# Shaping a minibinder against a LigD-like protein

An arginine sits on a loop of the target, a DNA polymerase ligase (LigD)-like protein from Pseudokineococcus. Its side chain offers both a positive charge and a stem to pack against. Nearby lie hydrophobic strand residues, histidines and proline-bearing loops.

Target: MRPSFVLHDHRRPTHHLDLRLEEDGVLRSWALPRGLPGRAGDRRLAVAVPDHDLDHLAYEDDDKSVADTGWWEEHSRDERRLVLTLHGRGAPRRYALVRTSRDWLLLLTTQQP

Starting binder, 63 residues: MEEFDGMTKEELYKKAKELLKKYIDNEKAYSLAEEYFSEGYDDSKEDAKLVLAIVLILIYYYQ

Predicted starting complex, target first:
């Protein structure tokens, strides 16, 4: 079964996106204070935050709405890099989530599906 | 982070430090914010806005 993702537009405590990936029965989660990379070469901070329960996939309130949702697929992974494609409402987009000494960076890969 | 556009760089850093001091028993958030201060950011207003955003997010998710 395809694992789900959600991208939340979240207005508390300050405006940011949350990227949540279903894995191992939970939502692995990163806060993106500067959002998604728009083009190759953009590097966007991804702050690792605690896992959420799966019922959060469709959750909304006055401060949080679903900006995108669908399924994701892993292409490669090691302890410092996860390459994945998000299959959301638009064209699929492939990213690299790269571990740094402090936290993560989210980048668009040069080749896109 | 447009909500911070009305603050100066100095106000942004002061607020970030104030929040970290107030939430002293959240040492993980403070440690992460200090790492972002020390690596790779130039000393611009946009970096100060990012630091405040990170501090707020860490307090929110780890409190």
């Amino acid at each position: 079964m395809r694992p789900s993702f959600v991208l939340h537009d979240h207005r508390r405590p300050t405006h940011h996106l949350d990227l949540r990936l279903e894995e191992d029965g939970v939502l692995r989660s990163w806060a993106l204070p500067r959002g998604l990379p728009g083009r190759a070469g953009d590097r966007r901070l991804a702050v690792a935050v605690p896992d959420h329960d799966l019922d959060h996939l469709a959750y909304e309130d006055d401060d949080k709405s679903v900006a995108d949702t669908g399924w994701w697929e892993e292409h490669s992974r090691d302890e410092r890099r996860l390459v994945l494609t998000l299959h959301g409402r638009g064209a699929p987009r492939r990213y690299a989530l790269v571990r740094t000494s402090r936290d993560w960076l989210l980048l668009l890969t040069t080749q896109q599906p | 982070m447009e909500e911070f556009d009305g603050m100066t760089k100095e106000e942004l850093y002061k607020k970030a430090k104030e929040l970290l001091k107030k939430y002293i028993d959240n040492e993980k958030a403070y440690s992460l914010a200090e790492e972002y201060f020390s690596e790779g950011y130039d000393d611009s207003k946009e970096d100060a806005k990012l630091v405040l955003a990170i501090v707020l997010i860490l307090i929110y998710y780890y409190q």

All structures and binding effects here are predictions; none is measured. Each design changes the template, the best binder so far, and is judged against it. Changed residues always belong to the binder.

## 1. Glu3→Arg

Glu3, in a binder loop, hydrogen-bonds to the target's Thr14. For the Glu3→Arg variant, we'd expect weaker binding than the template's. Arginine bonds to the target's Pro13 backbone instead, apparently a poor trade, and the template stays.

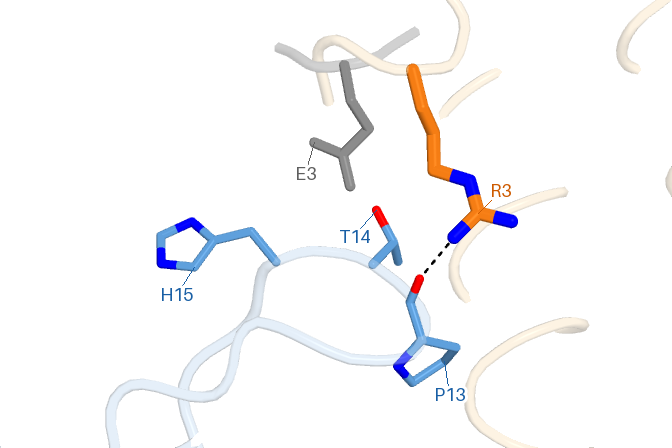
Glu3→Arg beside the target's Pro13, Thr14 and His15, with the old side chain gray, the new one orange and target residues blue. Here and below, any dashes link polar atoms that lie close in one sampled model; the text counts only contacts that most of the models share.

## 2. Tyr60→Thr

Tyr60, on helix 3, packs against the target's His10 and Pro13. With this change, affinity will probably fall sharply. No reliable bound arrangement emerges, perhaps because threonine is too short to replace the ring's broad surface. Tyrosine stays.

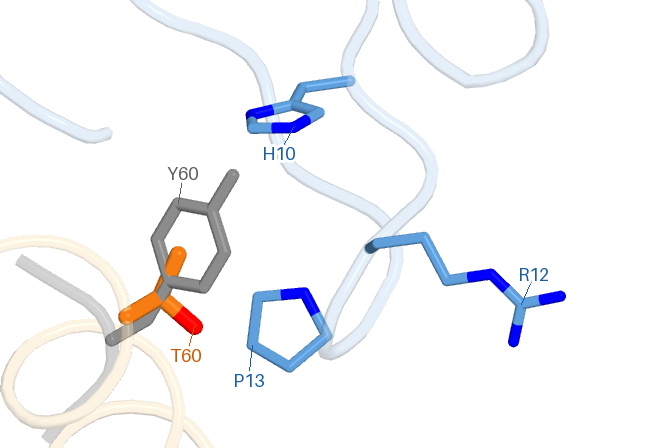
Tyr60→Thr with the target's His10, Arg12 and Pro13.

## 3. Glu35→Asp

Glu35, on helix 2, rests against the target's Arg102. Predicted binding after Glu35→Asp is essentially unchanged. The shorter acid keeps that contact, suggesting the extra length adds little. The template stands.

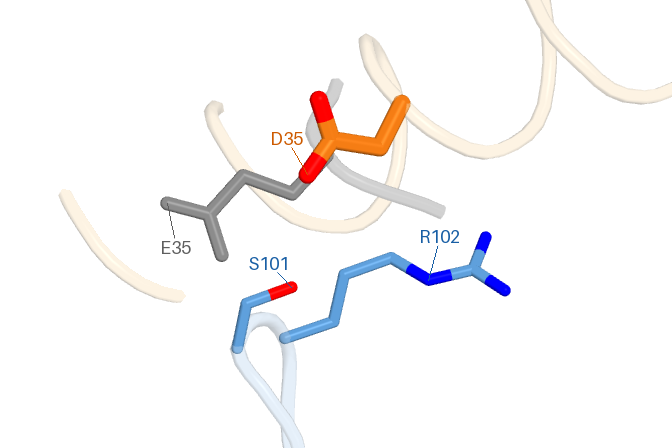
Glu35→Asp with the target's Ser101 and Arg102.

## 4. Glu35→Asn + Ile54→Val

Glu35 touches the target's Arg102, while Ile54, on helix 3, packs against its Leu45. With both changes, the binder is predicted to hold more tightly, and becomes the template. Asn35 still meets Arg102, and Val54 only grazes the target's Pro33, Leu45 and Val47. Either losing the charge or trimming the bulk could be responsible.

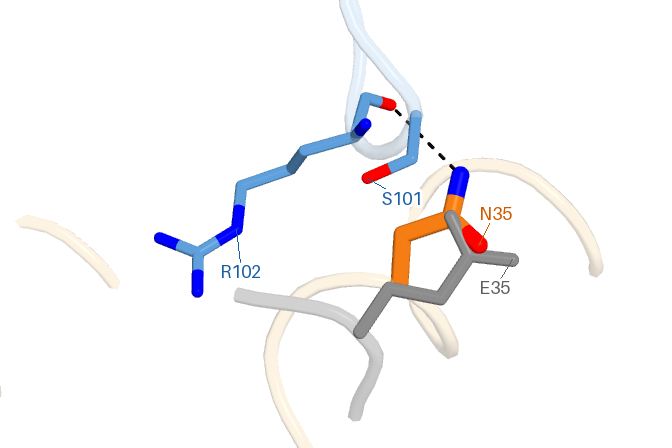
Glu35→Asn with the target's Ser101 and Arg102.

## 5. Leu50→Tyr + Val54→Phe

On helix 3, Leu50 lies against the target's Pro33, Arg34 and Leu45, with Val54 lightly touching nearby. This variant probably binds far worse, and is dropped. The model cannot place it convincingly. Aromatic rings may overcrowd this patch, though either one could be to blame.

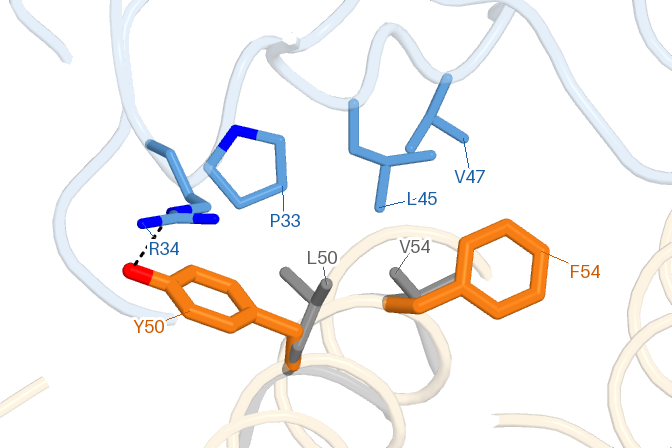
Leu50→Tyr + Val54→Phe with the target's Pro33, Arg34, Leu45 and Val47.

## 6. Tyr62→Leu

Tyr62, near the end of helix 3, hydrogen-bonds to the target's Ala48 backbone and packs on its Val49 and Pro50. The computed affinity with Tyr62→Leu trails the template's. Leucine finds no lasting contact, probably for lack of reach. The binder's Tyr61 picks up the target's Pro50 but loses its bond to His10. Tyr62 stays.

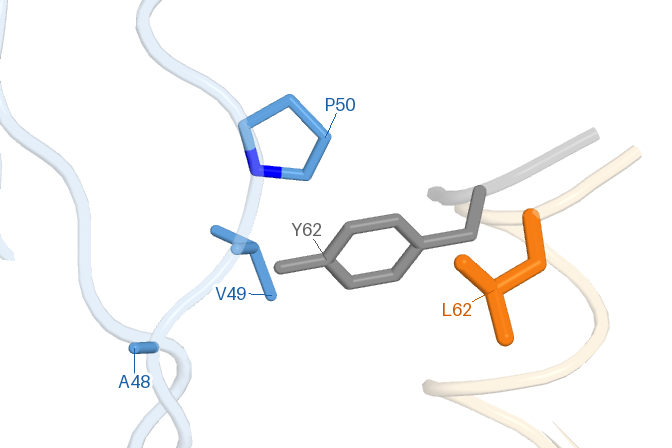
Tyr62→Leu with the target's Ala48, Val49 and Pro50.

## 7. Gly40→Met + Asp42→Asn

Both residues sit in a binder loop and have no stable contact with the target. We'd expect this variant's binding to be on par with the template's. The replacements also stay clear of the target, which likely explains the indifference. Neither is kept.

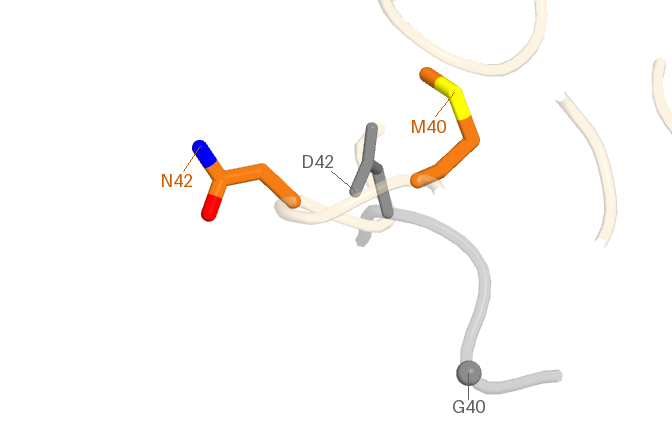
Gly40→Met + Asp42→Asn, with the old binder laid onto the new pose and no target residue near enough to draw.

## 8. Tyr61→Ala

Tyr61, on helix 3, hydrogen-bonds to the target's His10, His16 and Asp18 and packs against its Val49 and His52. With Tyr61→Ala, affinity will probably increase, making this the new template. Alanine retains only Val49, and the binder's Tyr62 loses the target's Ala48 and Val49.

The contacts do not explain the gain. Perhaps the ring was a strained fit, or its bonds failed to repay the cost of stripping water from polar groups.

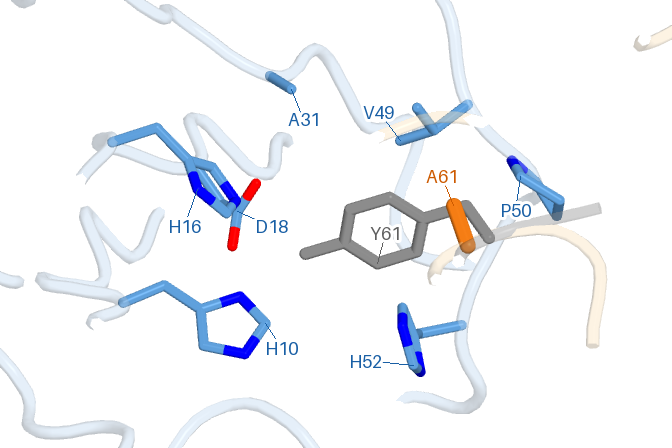
Tyr61→Ala with target residues including His10, His16, Asp18, Val49 and His52.

## 9. Val54→Ser

Val54 now packs against the target's Val47. Predicted binding after Val54→Ser is improved, and serine enters the template. It merely brushes the target's Pro33, Leu45 and Val47, but other contacts shift. The binder's Asp47 and Tyr36 backbone both engage the target's Arg102, Ile57 reaches its Thr14, and Tyr36 leaves its Leu45. A smaller side chain may let the helices settle differently.

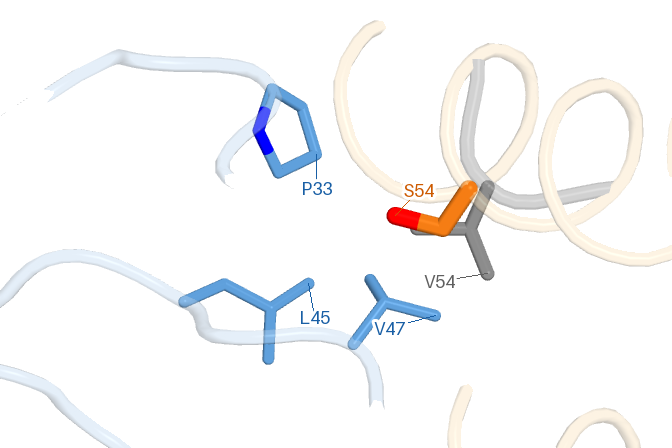
Val54→Ser with the target's Pro33, Leu45 and Val47.

## 10. Asn35→Glu + Asp43→Asn

Asn35 now hydrogen-bonds to the target's Ser101 backbone and packs on its Arg102; Asp43, in a binder loop, has no regular partner. With these changes, the binder is predicted to hold far less tightly, so both are dropped.

Glu35 keeps Arg102 but loses Ser101, while the binder's Tyr36 lets go of the target's Arg102 and Asp103. Unlike an amide, a charged carboxylate cannot donate a hydrogen bond. That may matter here, although Asp43→Asn could contribute too.

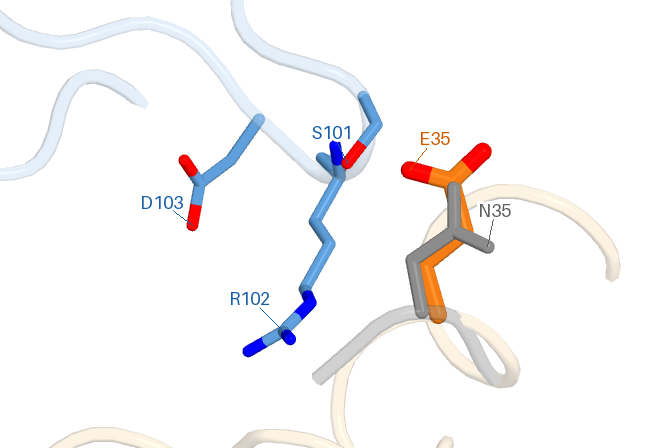
Asn35→Glu with the target's Ser101, Arg102 and Asp103.

## 11. Asp47→Glu + Ile57→Leu

On helix 3, Asp47 forms a salt bridge with the target's Arg102, and Ile57 nestles among its Pro13, Thr14, His16, Ala31 and Pro33. The variant probably binds much worse, and the template stays.

Glu47 keeps the bridge, and Leu57 loses only Thr14. The binder's Tyr36 trades its backbone bond to the target's Arg102 for packing on Leu45. These modest shifts hardly explain the drop; side-chain shape may matter at either position.

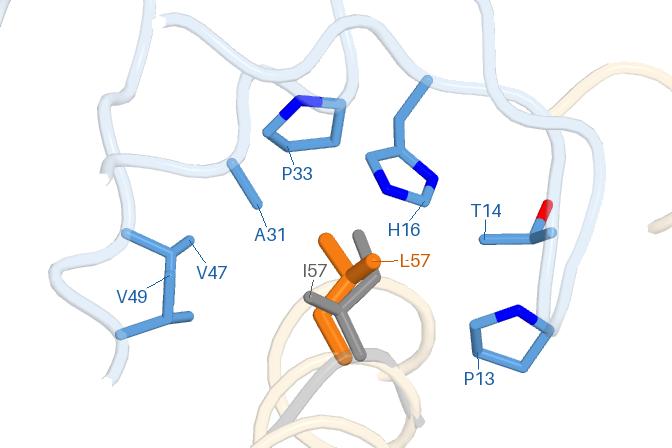
Ile57→Leu with target residues including Pro13, Thr14, His16, Ala31 and Pro33.

## 12. Ser54→Leu + Ala61→Leu

Ser54 skims the target's Pro33, Leu45 and Val47, and Ala61 touches its Val49. The modelled affinity of this pair falls far below the template's, and neither is kept. No dependable complex is predicted. Crowding is plausible, since shrinking each position helped earlier, but the two effects cannot be separated.

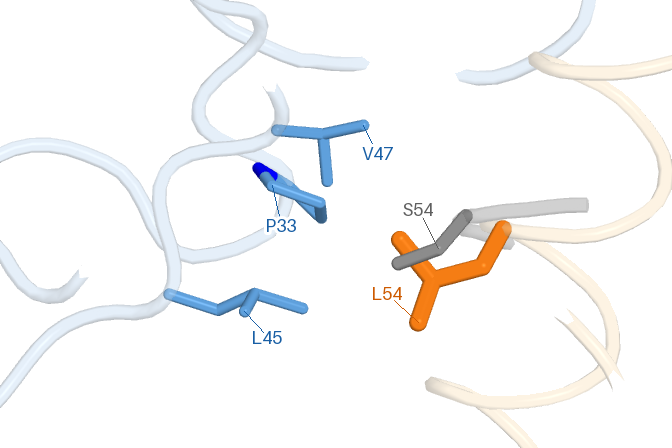
Ser54→Leu with the target's Pro33, Leu45 and Val47.

## 13. Leu32→Lys + Ser54→Val

Leu32, on helix 2, lies against the target's Asp103, while Ser54 sits lightly on the hydrophobic patch. For this variant, we'd expect stronger binding, and it becomes the template.

Lys32 forms a salt bridge with Asp103, and Val54 packs on the target's Val47. The binder's Tyr36 regains the target's Leu45, while Asn35 stops packing on Arg102 and Ile57 on Thr14. Valine previously fared worse than serine, so the new charge pair is the likelier cause, though lysine is not tested alone.

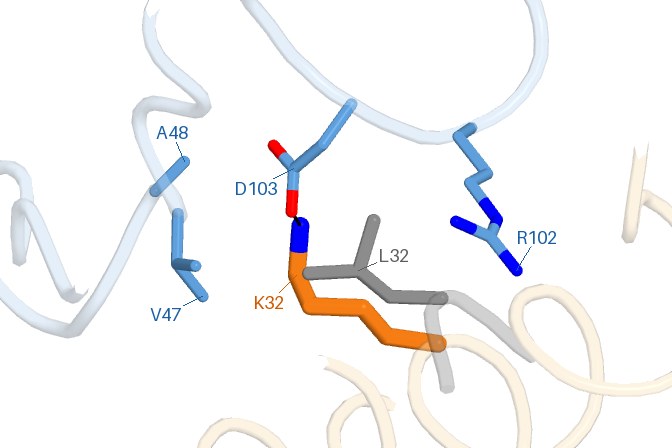
Leu32→Lys with the target's Val47, Ala48, Arg102 and Asp103.

## 14. Asn35→Gln

Asn35 hydrogen-bonds to the target's Ser101 backbone. With Asn35→Gln, affinity will probably decrease. Glutamine only brushes the target's Ser101 and Arg102. The binder's Asp47 and Tyr36 backbone lose their bonds to Arg102, and Tyr36 stops packing on Asp103. The longer amide seems to fit this loop poorly, so asparagine stays.

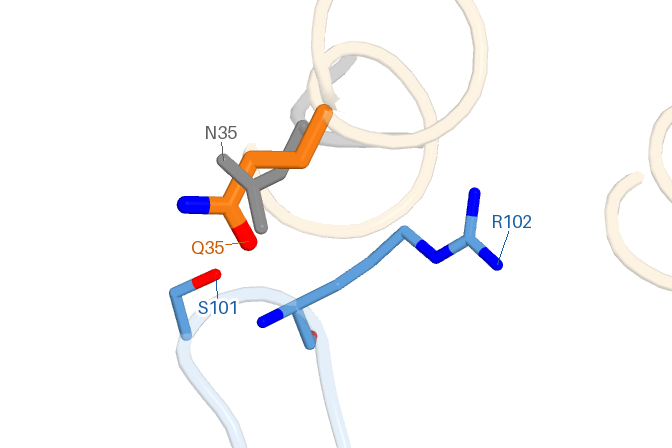
Asn35→Gln with the target's Ser101 and Arg102.

## 15. Leu50→Glu

Leu50 packs against the target's Pro33, Arg34 and Leu45. Predicted binding after Leu50→Glu is about the same, and the template stands. Glutamate forms a salt bridge with Arg34 and keeps Leu45, but loses Pro33. The binder's Asn35 and Glu39 release the target's Ser101, and the backbone bond to Arg102 passes from Tyr36 to Asn35. Gains and losses seem to cancel.

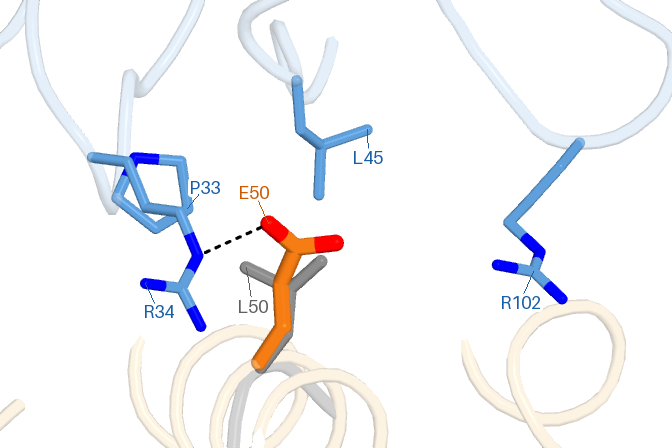
Leu50→Glu with the target's Pro33, Arg34, Leu45 and Arg102.

## 16. Glu39→Asp + Leu50→Glu

Glu39, on helix 2, hydrogen-bonds to the target's Ser101 and packs on its Arg102; Leu50 covers its Pro33, Arg34 and Leu45. With both changes, the binder is predicted to hold about as tightly, and neither is adopted. Asp39 pairs with Arg102 and Glu50 with Arg34, but the binder's Asp47 and Tyr36 backbone lose their bonds to Arg102. That arginine appears simply to swap partners.

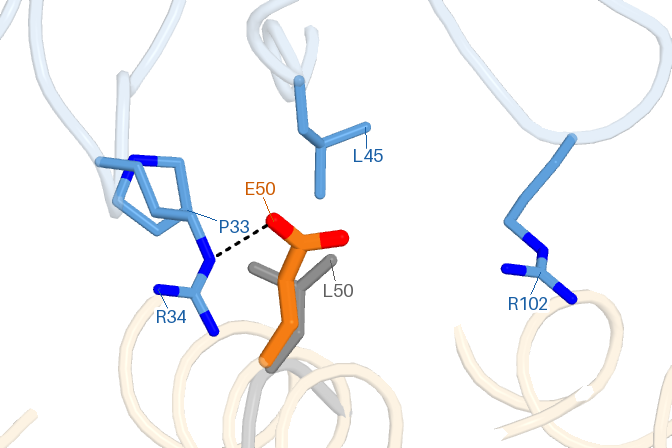
Leu50→Glu with the target's Pro33, Arg34, Leu45 and Arg102.

## What this target wants

The best binder is design 13, which differs from the start by Leu32→Lys + Glu35→Asn + Ile54→Val + Tyr61→Ala. It is predicted to bind far better, with a confidently modelled interface.

Final binder: MEEFDGMTKEELYKKAKELLKKYIDNEKAYSKAENYFSEGYDDSKEDAKLVLAVVLILIYAYQ

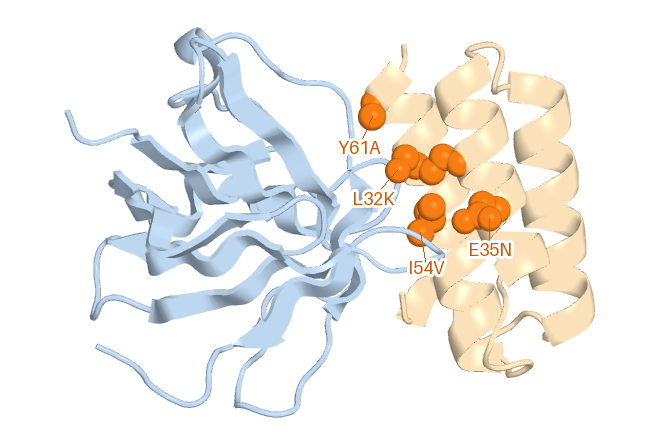
The whole final complex, with the target pale blue, the binder pale orange and side chains that differ from the start as orange spheres.

At the target's Ser101–Asp103 loop, the predictions favor well-placed polar partners on the binder: Lys32 facing Asp103, the short amide of Asn35 at Ser101, and Glu39 and Asp47 around Arg102. Tyr36, never varied, links this loop to the target's Leu45.

Along helix 3, they favor close fit over bulk. Position 54 suits serine or valine, and 61 suits alanine. Position 50 accepts leucine or glutamate beside the target's Arg34. Ile57 is best left against the target's His16, Ala31 and Pro33, with Tyr60 and Tyr62 covering its Pro13 and Pro50. Outside the helices, Glu3 suits the target's Thr14 better than arginine does.

The predictions argue against replacing Tyr60 or Tyr62 with the smaller residues tried, lengthening Asn35, enlarging position 54 together with 50 or 61, and combining Glu47 with Leu57. Extra contacts alone are a poor guide: new salt bridges can leave predicted binding unchanged, and removing a well-connected tyrosine can improve it.